# An antibody against a FluMu N-terminal domain protein

The surface this antibody Fv covers is a loop rich in rings, the strands that follow it, and a neighbouring proline–tryptophan patch. It belongs to a Mu-like prophage FluMu N-terminal domain-containing protein from Rodentibacter. Every structure here is predicted, and every binding outcome is inferred from those predictions, never measured.

Target: MDETPKPDENEAEKSNAEQVKIESNVIEPVAYSVKLRPIHPQSSYGRAGFRFTKEAETVIDVNDITPDKVILLAEDPWLELIPVCEE

Starting antibody: VH: EVQLVESGPALVKPTQTLTLTCSFSGFSLDDSSLGISWIRQPPGKALEWLALIHLSDSEDYITYSSSLKTRLTISKDTSKSQVVLTMTNMDPVDTATYYCARFYLGSEEPPWGFDLWGRGTLVTVSS VL: QPVLTQPPSASGTPGQRVTISCSGSSSNIGKTDVSWYQQVPGTAPKLLIYGNSNRASGVPDRFSGSKSATSASLAISGLQSEDEADYYCAALDISDTLDVVFGGGTKLTVL

Folding the sequences together gives this model.
Amino acid sequence: MDETPKPDENEAEKSNAEQVKIESNVIEPVAYSVKLRPIHPQSSYGRAGFRFTKEAETVIDVNDITPDKVILLAEDPWLELIPVCEE
Amino acid sequence: EVQLVESGPALVKPTQTLTLTCSFSGFSLDDSSLGISWIRQPPGKALEWLALIHLSDSEDYITYSSSLKTRLTISKDTSKSQVVLTMTNMDPVDTATYYCARFYLGSEEPPWGFDLWGRGTLVTVSS
Amino acid sequence: QPVLTQPPSASGTPGQRVTISCSGSSSNIGKTDVSWYQQVPGTAPKLLIYGNSNRASGVPDRFSGSKSATSASLAISGLQSEDEADYYCAALDISDTLDVVFGGGTKLTVL
């Protein structure tokens, strides 16, 4: 039926120049668009070293944030984070 | 000296409107992370949150207990360092100690709490 | 009908460890931090724990808090007679508009 192994075997360091990204996800975000949700009591809110508002998106280049901090923002109940991808 | 002081009538008749005032002092309103809530406690029973208003003049945030919102109005006058709660159509079951408390929600991370409480004021609704 | 569920009472003898549970849902404890309040009879509540596990100023280190999924726990080690009080958990519920929700309270007796 289903035999999906856990993903930790994908250590991500194939040392071959022609290694192919076989997993279906070849599209990577170039940035993250983050906005403070209206339910938050304040008009401004800081998280992971960035500051957000209800009125305007804060666009964070993928090179300006570490993956751990992206997870913090994505899991924050006060924030709405949307990946930005180039087509 | 940082403090919150509740004031209002000790006795209210059924159907009347209750007006309570919270007078605050000793802390800056420049901090955009502060608000005032009203919380009540019937004798021998649990705490029940009523309303929250943000204290900064640059913020217009107000929220009410979903179960009581049609009976509640909260407002502020920061020039007088006061927050006012109005509760309509009082009933004997509304007999409680009413507290005002300072609401804090961190501006850099999500911790929150009521870090300062008034001593409370008992309001009895006579049958 | 408090939104968060606590046992109505707890007890222990001096020196023991006592835990008080607090059960909520995905729209409150599952999403926002838990805070705990101590209320000595006849007095106003005071902040004990915030941010799930941080002690407020002046709170002894024998008080600790934790959270897992939609539940939280307050632990008191080295129980002392002055710990006899009512204890309330609280969280922010964000299912619709922001509501502050309290537990029903736990009366702790030190035997």

Numbering is sequential along each chain. Antibody residues are marked VH or VL, and unmarked residues are the target's. Each candidate is compared with the parent sequence, the best design so far.

## CDR-H2 and CDR-H3

Problem: VH E59 hydrogen-bonds to S43, VH E108 forms a salt bridge with R51, and VH E109 grazes R47. Is predicted binding enhanced by VH E59→I + E108→Y + E109→Q?

Solution: No, it is greatly diminished. The pose shifts, with VH Y108 against G46 and VH Q109 bonding to R47. These probably cannot replace the lost salt bridge and S43 bonds.

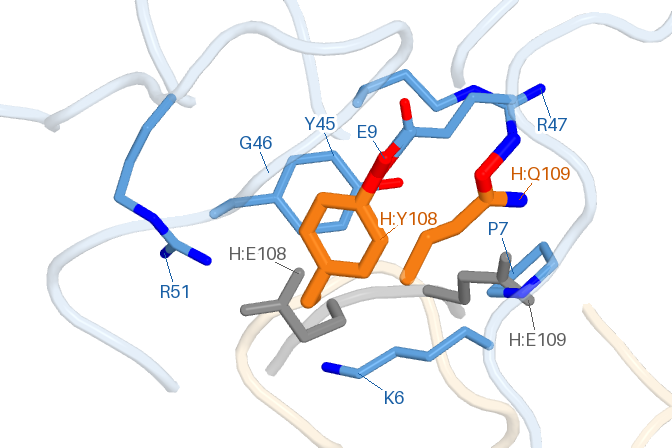
VH E108→Y + E109→Q near G46, R47 and R51, with the old binder laid onto the new pose (old side chains gray, new orange, target blue). Only one of the repeated predictions is pictured each time, with dashes for its possible hydrogen bonds; the text follows the consensus of the predictions, so the two can differ.

Problem: VH Y61 lies against I39, H40 and P41 and bonds to the I39 backbone. VH S107 bonds to G46 and R51, and VL T97 brushes I39. Could you say whether VH Y61→S + S107→T + VL T97→S is favourable?

Solution: No, it is predicted to be very unfavourable. No reliable pose emerges, so removing the tyrosine's broad ring is only a suspected cause.

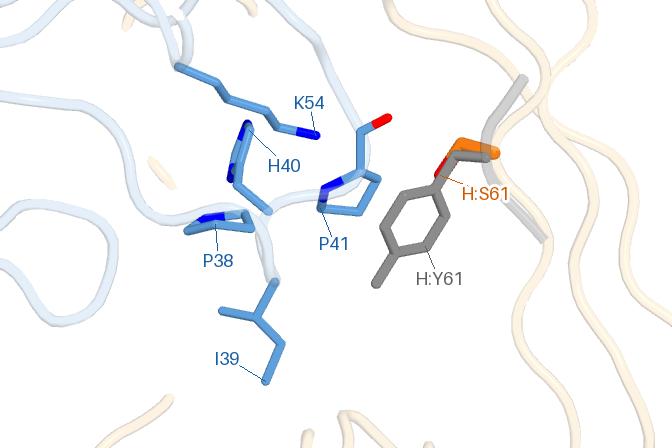
VH Y61→S near I39, H40 and P41, laid onto the parent's pose.

Problem: VH H54 rests on P41, VH S107 bonds to G46 and R51, and VH E109 skims Y45–R47. Does VH H54→M + S107→D + E109→S reduce the hold?

Solution: No, the modelled hold becomes firmer, and this becomes the parent sequence. VH M54 still covers P41, while VH D107 keeps the G46 backbone bond and adds a salt bridge to R51. That charge pairing plausibly helps, though it is not isolated.

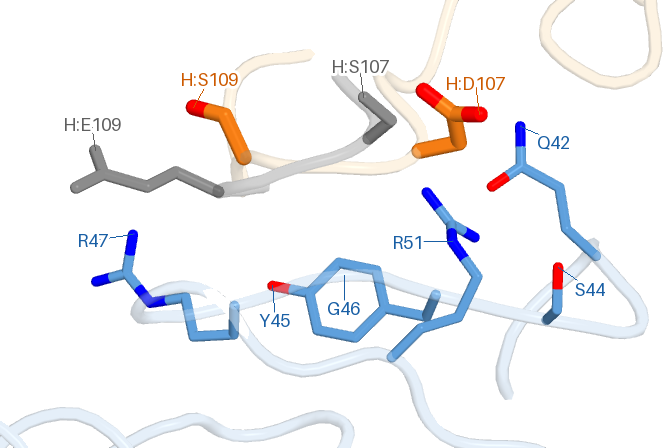
VH S107→D + E109→S near G46, R47 and R51.

## CDR-L1, CDR-H1 and the rim

Problem: VH D60 has no lasting contact, and VL K31 now only grazes P77. Does VH D60→E + VL K31→R enhance binding?

Solution: Yes, predicted binding is enhanced, and both mutations carry forward. VH E60 stays clear, but VL R31 lies on P77 and bonds to the backbone of D76, P77 and L79. Arginine's several donors may outweigh repulsion from nearby R37.

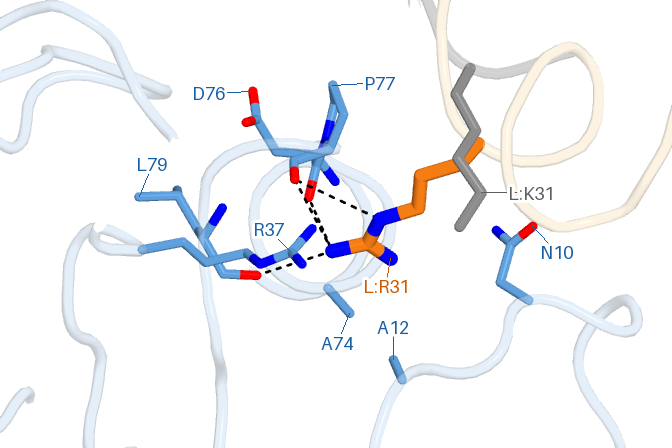
VL K31→R near R37, D76, P77 and L79.

Problem: VH S32 bonds through its backbone to Q42, VH M54 covers P41, and VH D107 pairs with R51. Is VH S32→P + M54→G + D107→S a favourable change?

Solution: No, it is computed to be strongly unfavourable. VH P32 keeps its bond, but the VH 54 contact, the salt bridge and VH Y61's bond to I39 vanish. These losses probably outweigh new contacts nearby.

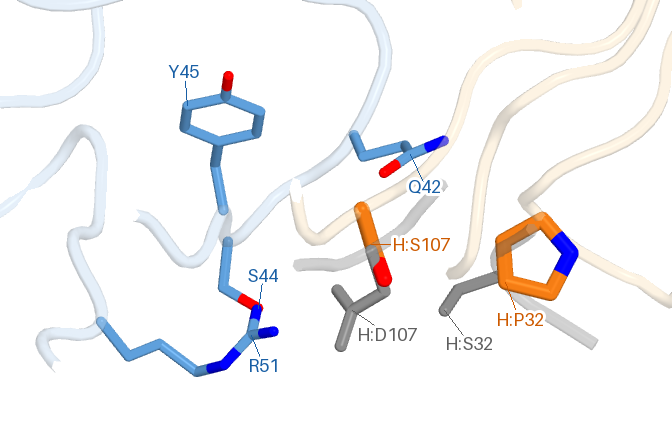
VH D107→S + S32→P near Q42 and R51.

Problem: VH S33, VH P111 and VL D99 make no sustained target contact. Does VH S33→T + P111→E + VL D99→E weaken the hold?

Solution: No, the predicted hold is firmer, giving a new parent sequence. The replacements also stay off the target, so contacts do not explain the gain.

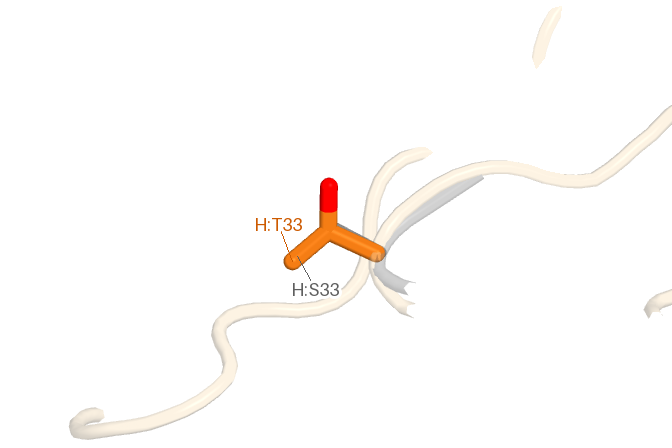
VH S33→T, with no target residue close enough to draw.

Problem: VH S32 touches and bonds to Q42, while VH E111 and VL E99 stand clear. Is binding enhanced by VH S32→P + E111→D + VL E99→H?

Solution: No, it is essentially unaltered in the model, and the parent stays. VH P32 retains both contacts, and VL I94 gains a backbone bond to R37. The proline therefore seems an unlikely cause of the earlier loss.

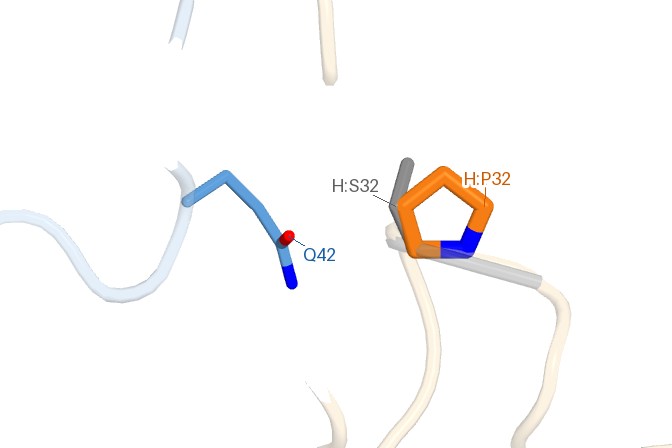
VH S32→P beside Q42, with the old binder laid onto the new pose.

## Around P41, Y45 and W78

Problem: VH S56 bonds to the P41 backbone, VH D57 to S43, and VH D107 to G46 and R51. Would VH S56→I + D57→L + D107→Q be favourable?

Solution: No, the prediction is much worse. The hydrocarbon side chains cannot make those hydrogen bonds, and neutral VH Q107 keeps only the G46 bond. Lost polar pairing is the likely cost.

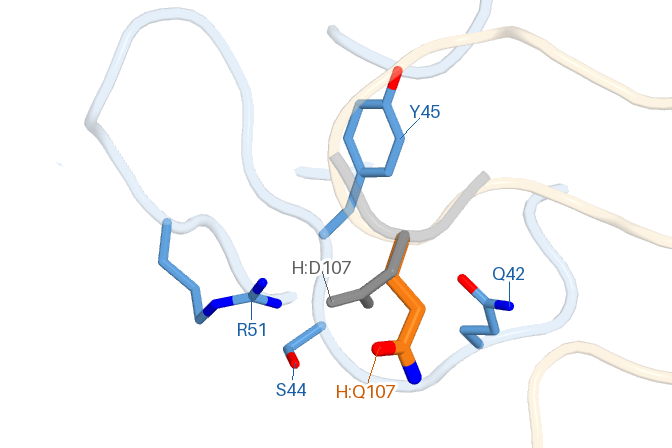
VH D107→Q near Y45 and R51.

Problem: VH S109 bonds through its backbone to Y45, and VL T32 brushes P77. Does VH S109→W + VL T32→I reduce the hold?

Solution: Yes, the modelled hold is reduced. VL I32 settles against P77 and W78, but VH W109 loses the Y45 bond, perhaps because its bulk displaces the loop.

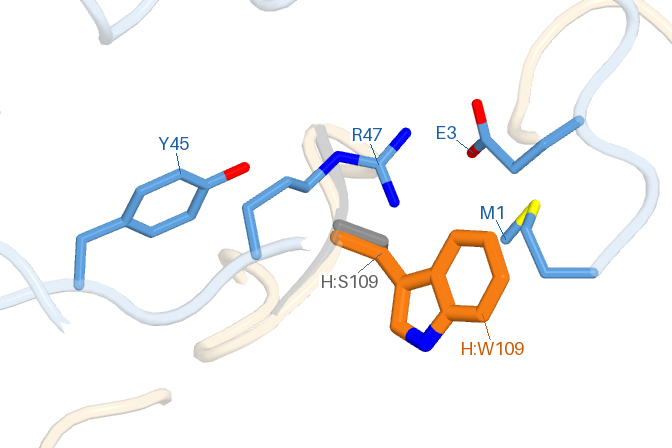
VH S109→W near Y45 and R47, with the old binder laid onto the new pose.

Problem: VH L55 has a backbone bond to Q42, VH L105 nestles among H40, P41 and W78, and VH G106 skims Y45. Does VH L55→F + L105→K + G106→N enhance binding?

Solution: No, predicted binding is diminished. VH F55 loses contact, and VH N106 adds little. VH K105 bonds to H40 and Q42 but leaves P41, suggesting that a charged chain suits these rings less well than leucine.

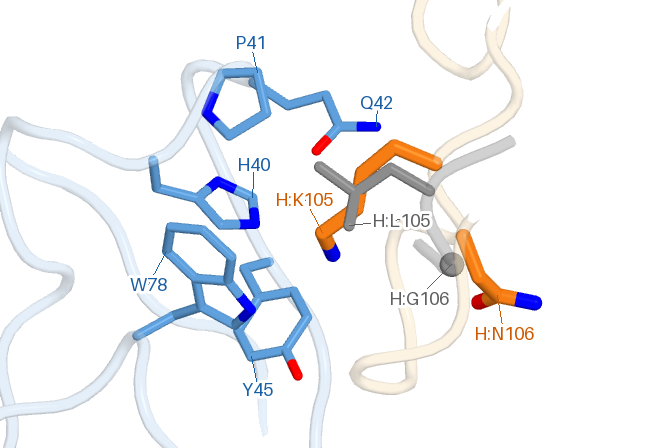
VH L105→K + G106→N near H40, P41 and W78.

Problem: VH L105 sits among those same rings, VH P110 rests on R47 and P77, and VL D96 grazes I39. Is VH L105→Y + P110→F + VL D96→P favourable?

Solution: No, it is predicted to be far worse, with no dependable pose. Two larger rings might crowd the interface, but this is conjecture.

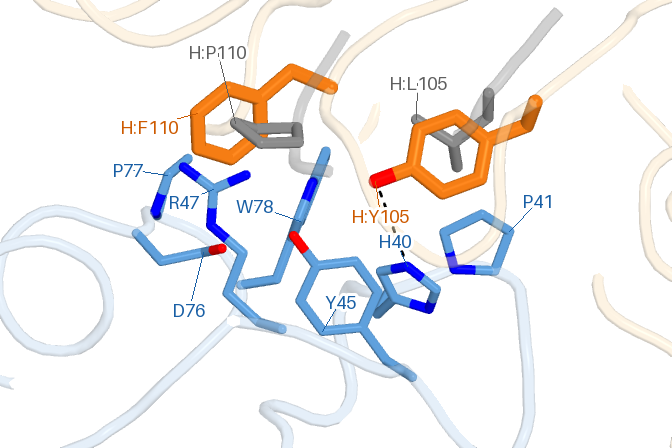
VH P110→F + L105→Y near R47, P77 and W78.

Problem: VH Y61 bonds to I39 and covers P41, which VH L105 also touches. Does VH Y61→E + L105→Y loosen the hold?

Solution: Yes, the computed hold drops sharply. VH E61 gains a salt bridge to the target's K54, and VH Y105 bonds to H40 and W78. Yet bonds to I39, P41 and Q42 disappear, suggesting that the new contacts unsettle CDR-H2.

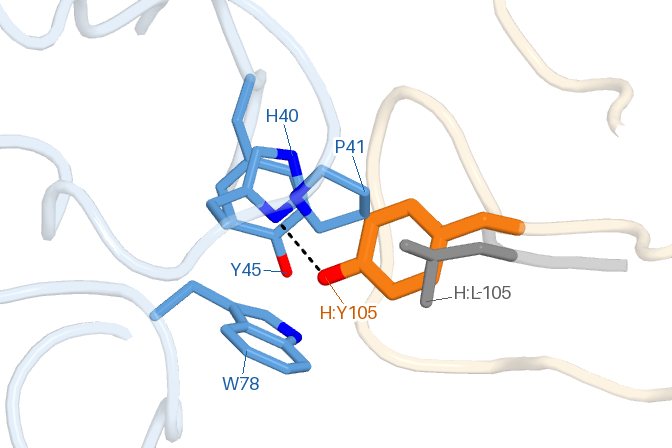
VH L105→Y near H40, P41, Y45 and W78.

## CDR-L3 and the polar edge

Problem: VH S109 bonds to Y45, VL L92 touches W78, and VL L98 spans P41 and W78. Is binding enhanced by VH S109→M + VL L92→M + L98→R?

Solution: No, it is expected to fall greatly. VL M92 stays on W78, but VL R98 moves to I39, VL I94 leaves W78, and the Y45 bond goes. Thinner hydrophobic cover over W78 probably contributes.

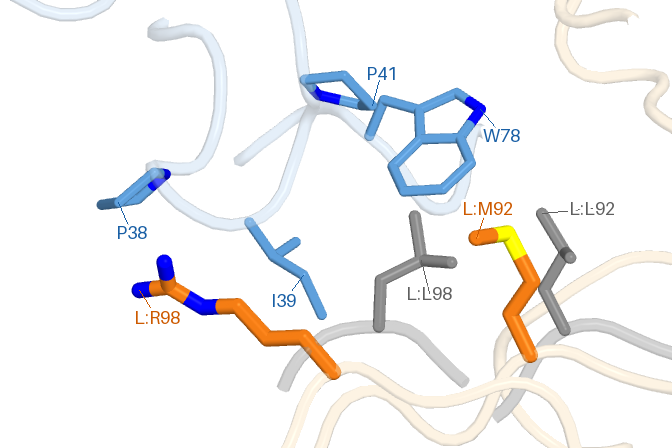
VL L98→R + L92→M near I39, P41 and W78.

Problem: VH S32 contacts Q42, and VH D57 bonds to S43. Could VH S32→N + D57→N be favourable?

Solution: It is predicted to be neutral, so the parent stays. Both asparagines preserve the contacts, suggesting that VH 57 needs no charge to pair with S43.

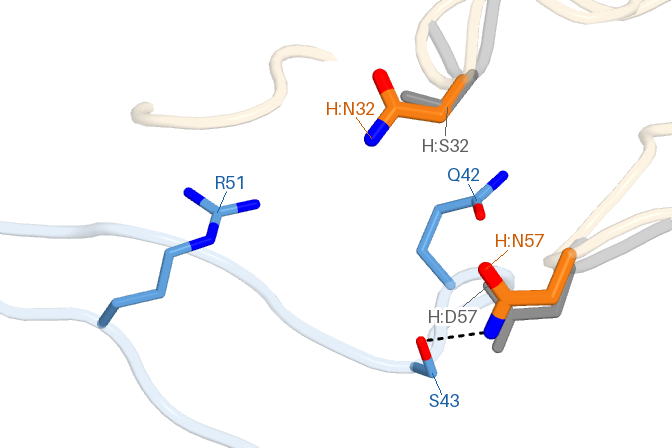
VH S32→N + D57→N near Q42 and S43.

Problem: VH L55 bonds to Q42, VH D107 pairs with R51, and VH S109 bonds to Y45. Does VH L55→P + D107→S + S109→E reduce the hold?

Solution: Yes, the predicted hold is reduced. VH P55 keeps its bond, and VH E109 forms a salt bridge with R47. That apparently fails to repay losing the Y45 bond and VH 107's salt bridge.

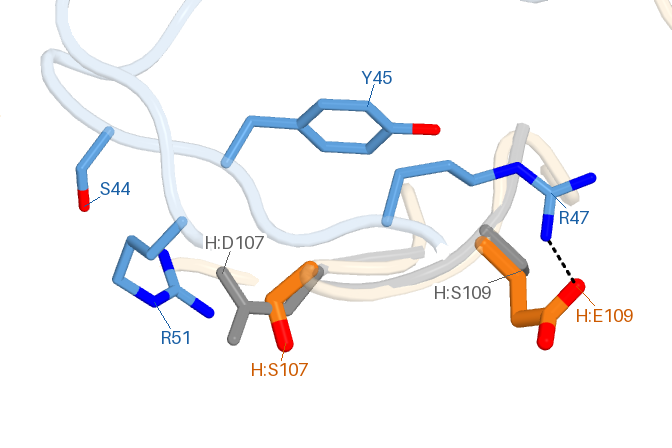
VH D107→S + S109→E near Y45, R47 and R51.

## The whole interface

The best design carries VH S33→T + H54→M + D60→E + S107→D + E109→S + P111→E and VL K31→R + D99→E. Its interface is confidently modelled, and its predicted binding is far better than the start's.

Final antibody: VH: EVQLVESGPALVKPTQTLTLTCSFSGFSLDDSTLGISWIRQPPGKALEWLALIMLSDSEEYITYSSSLKTRLTISKDTSKSQVVLTMTNMDPVDTATYYCARFYLGDESPEWGFDLWGRGTLVTVSS VL: QPVLTQPPSASGTPGQRVTISCSGSSSNIGRTDVSWYQQVPGTAPKLLIYGNSNRASGVPDRFSGSKSATSASLAISGLQSEDEADYYCAALDISDTLEVVFGGGTKLTVL

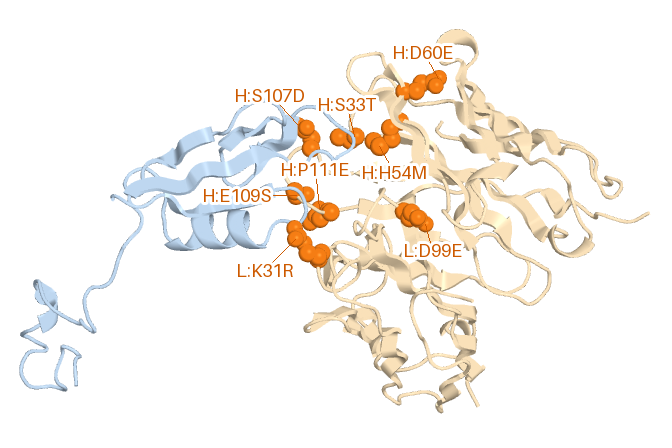
The final complex, with the target pale blue, the binder pale orange and changed side chains as orange spheres.

Since mutations always come in groups, individual preferences remain inferences. The predictions favour acids at VH 107 and 108 facing R51, a small serine at VH 109 beside Y45, and arginine at VL 31 reaching the P77 backbone. Over I39, H40, P41 and W78, they favour hydrophobic cover from VH M54, Y61 and L105 and VL L92, I94 and L98. Along P41–S43, they favour hydrogen-bonding side chains at VH 56 and 57, while VH 32 tolerates variety.

They argue against removing the acids at R51, replacing VH Y61, adding bulk at VH 105 or 109, and putting charge into the hydrophobic cover.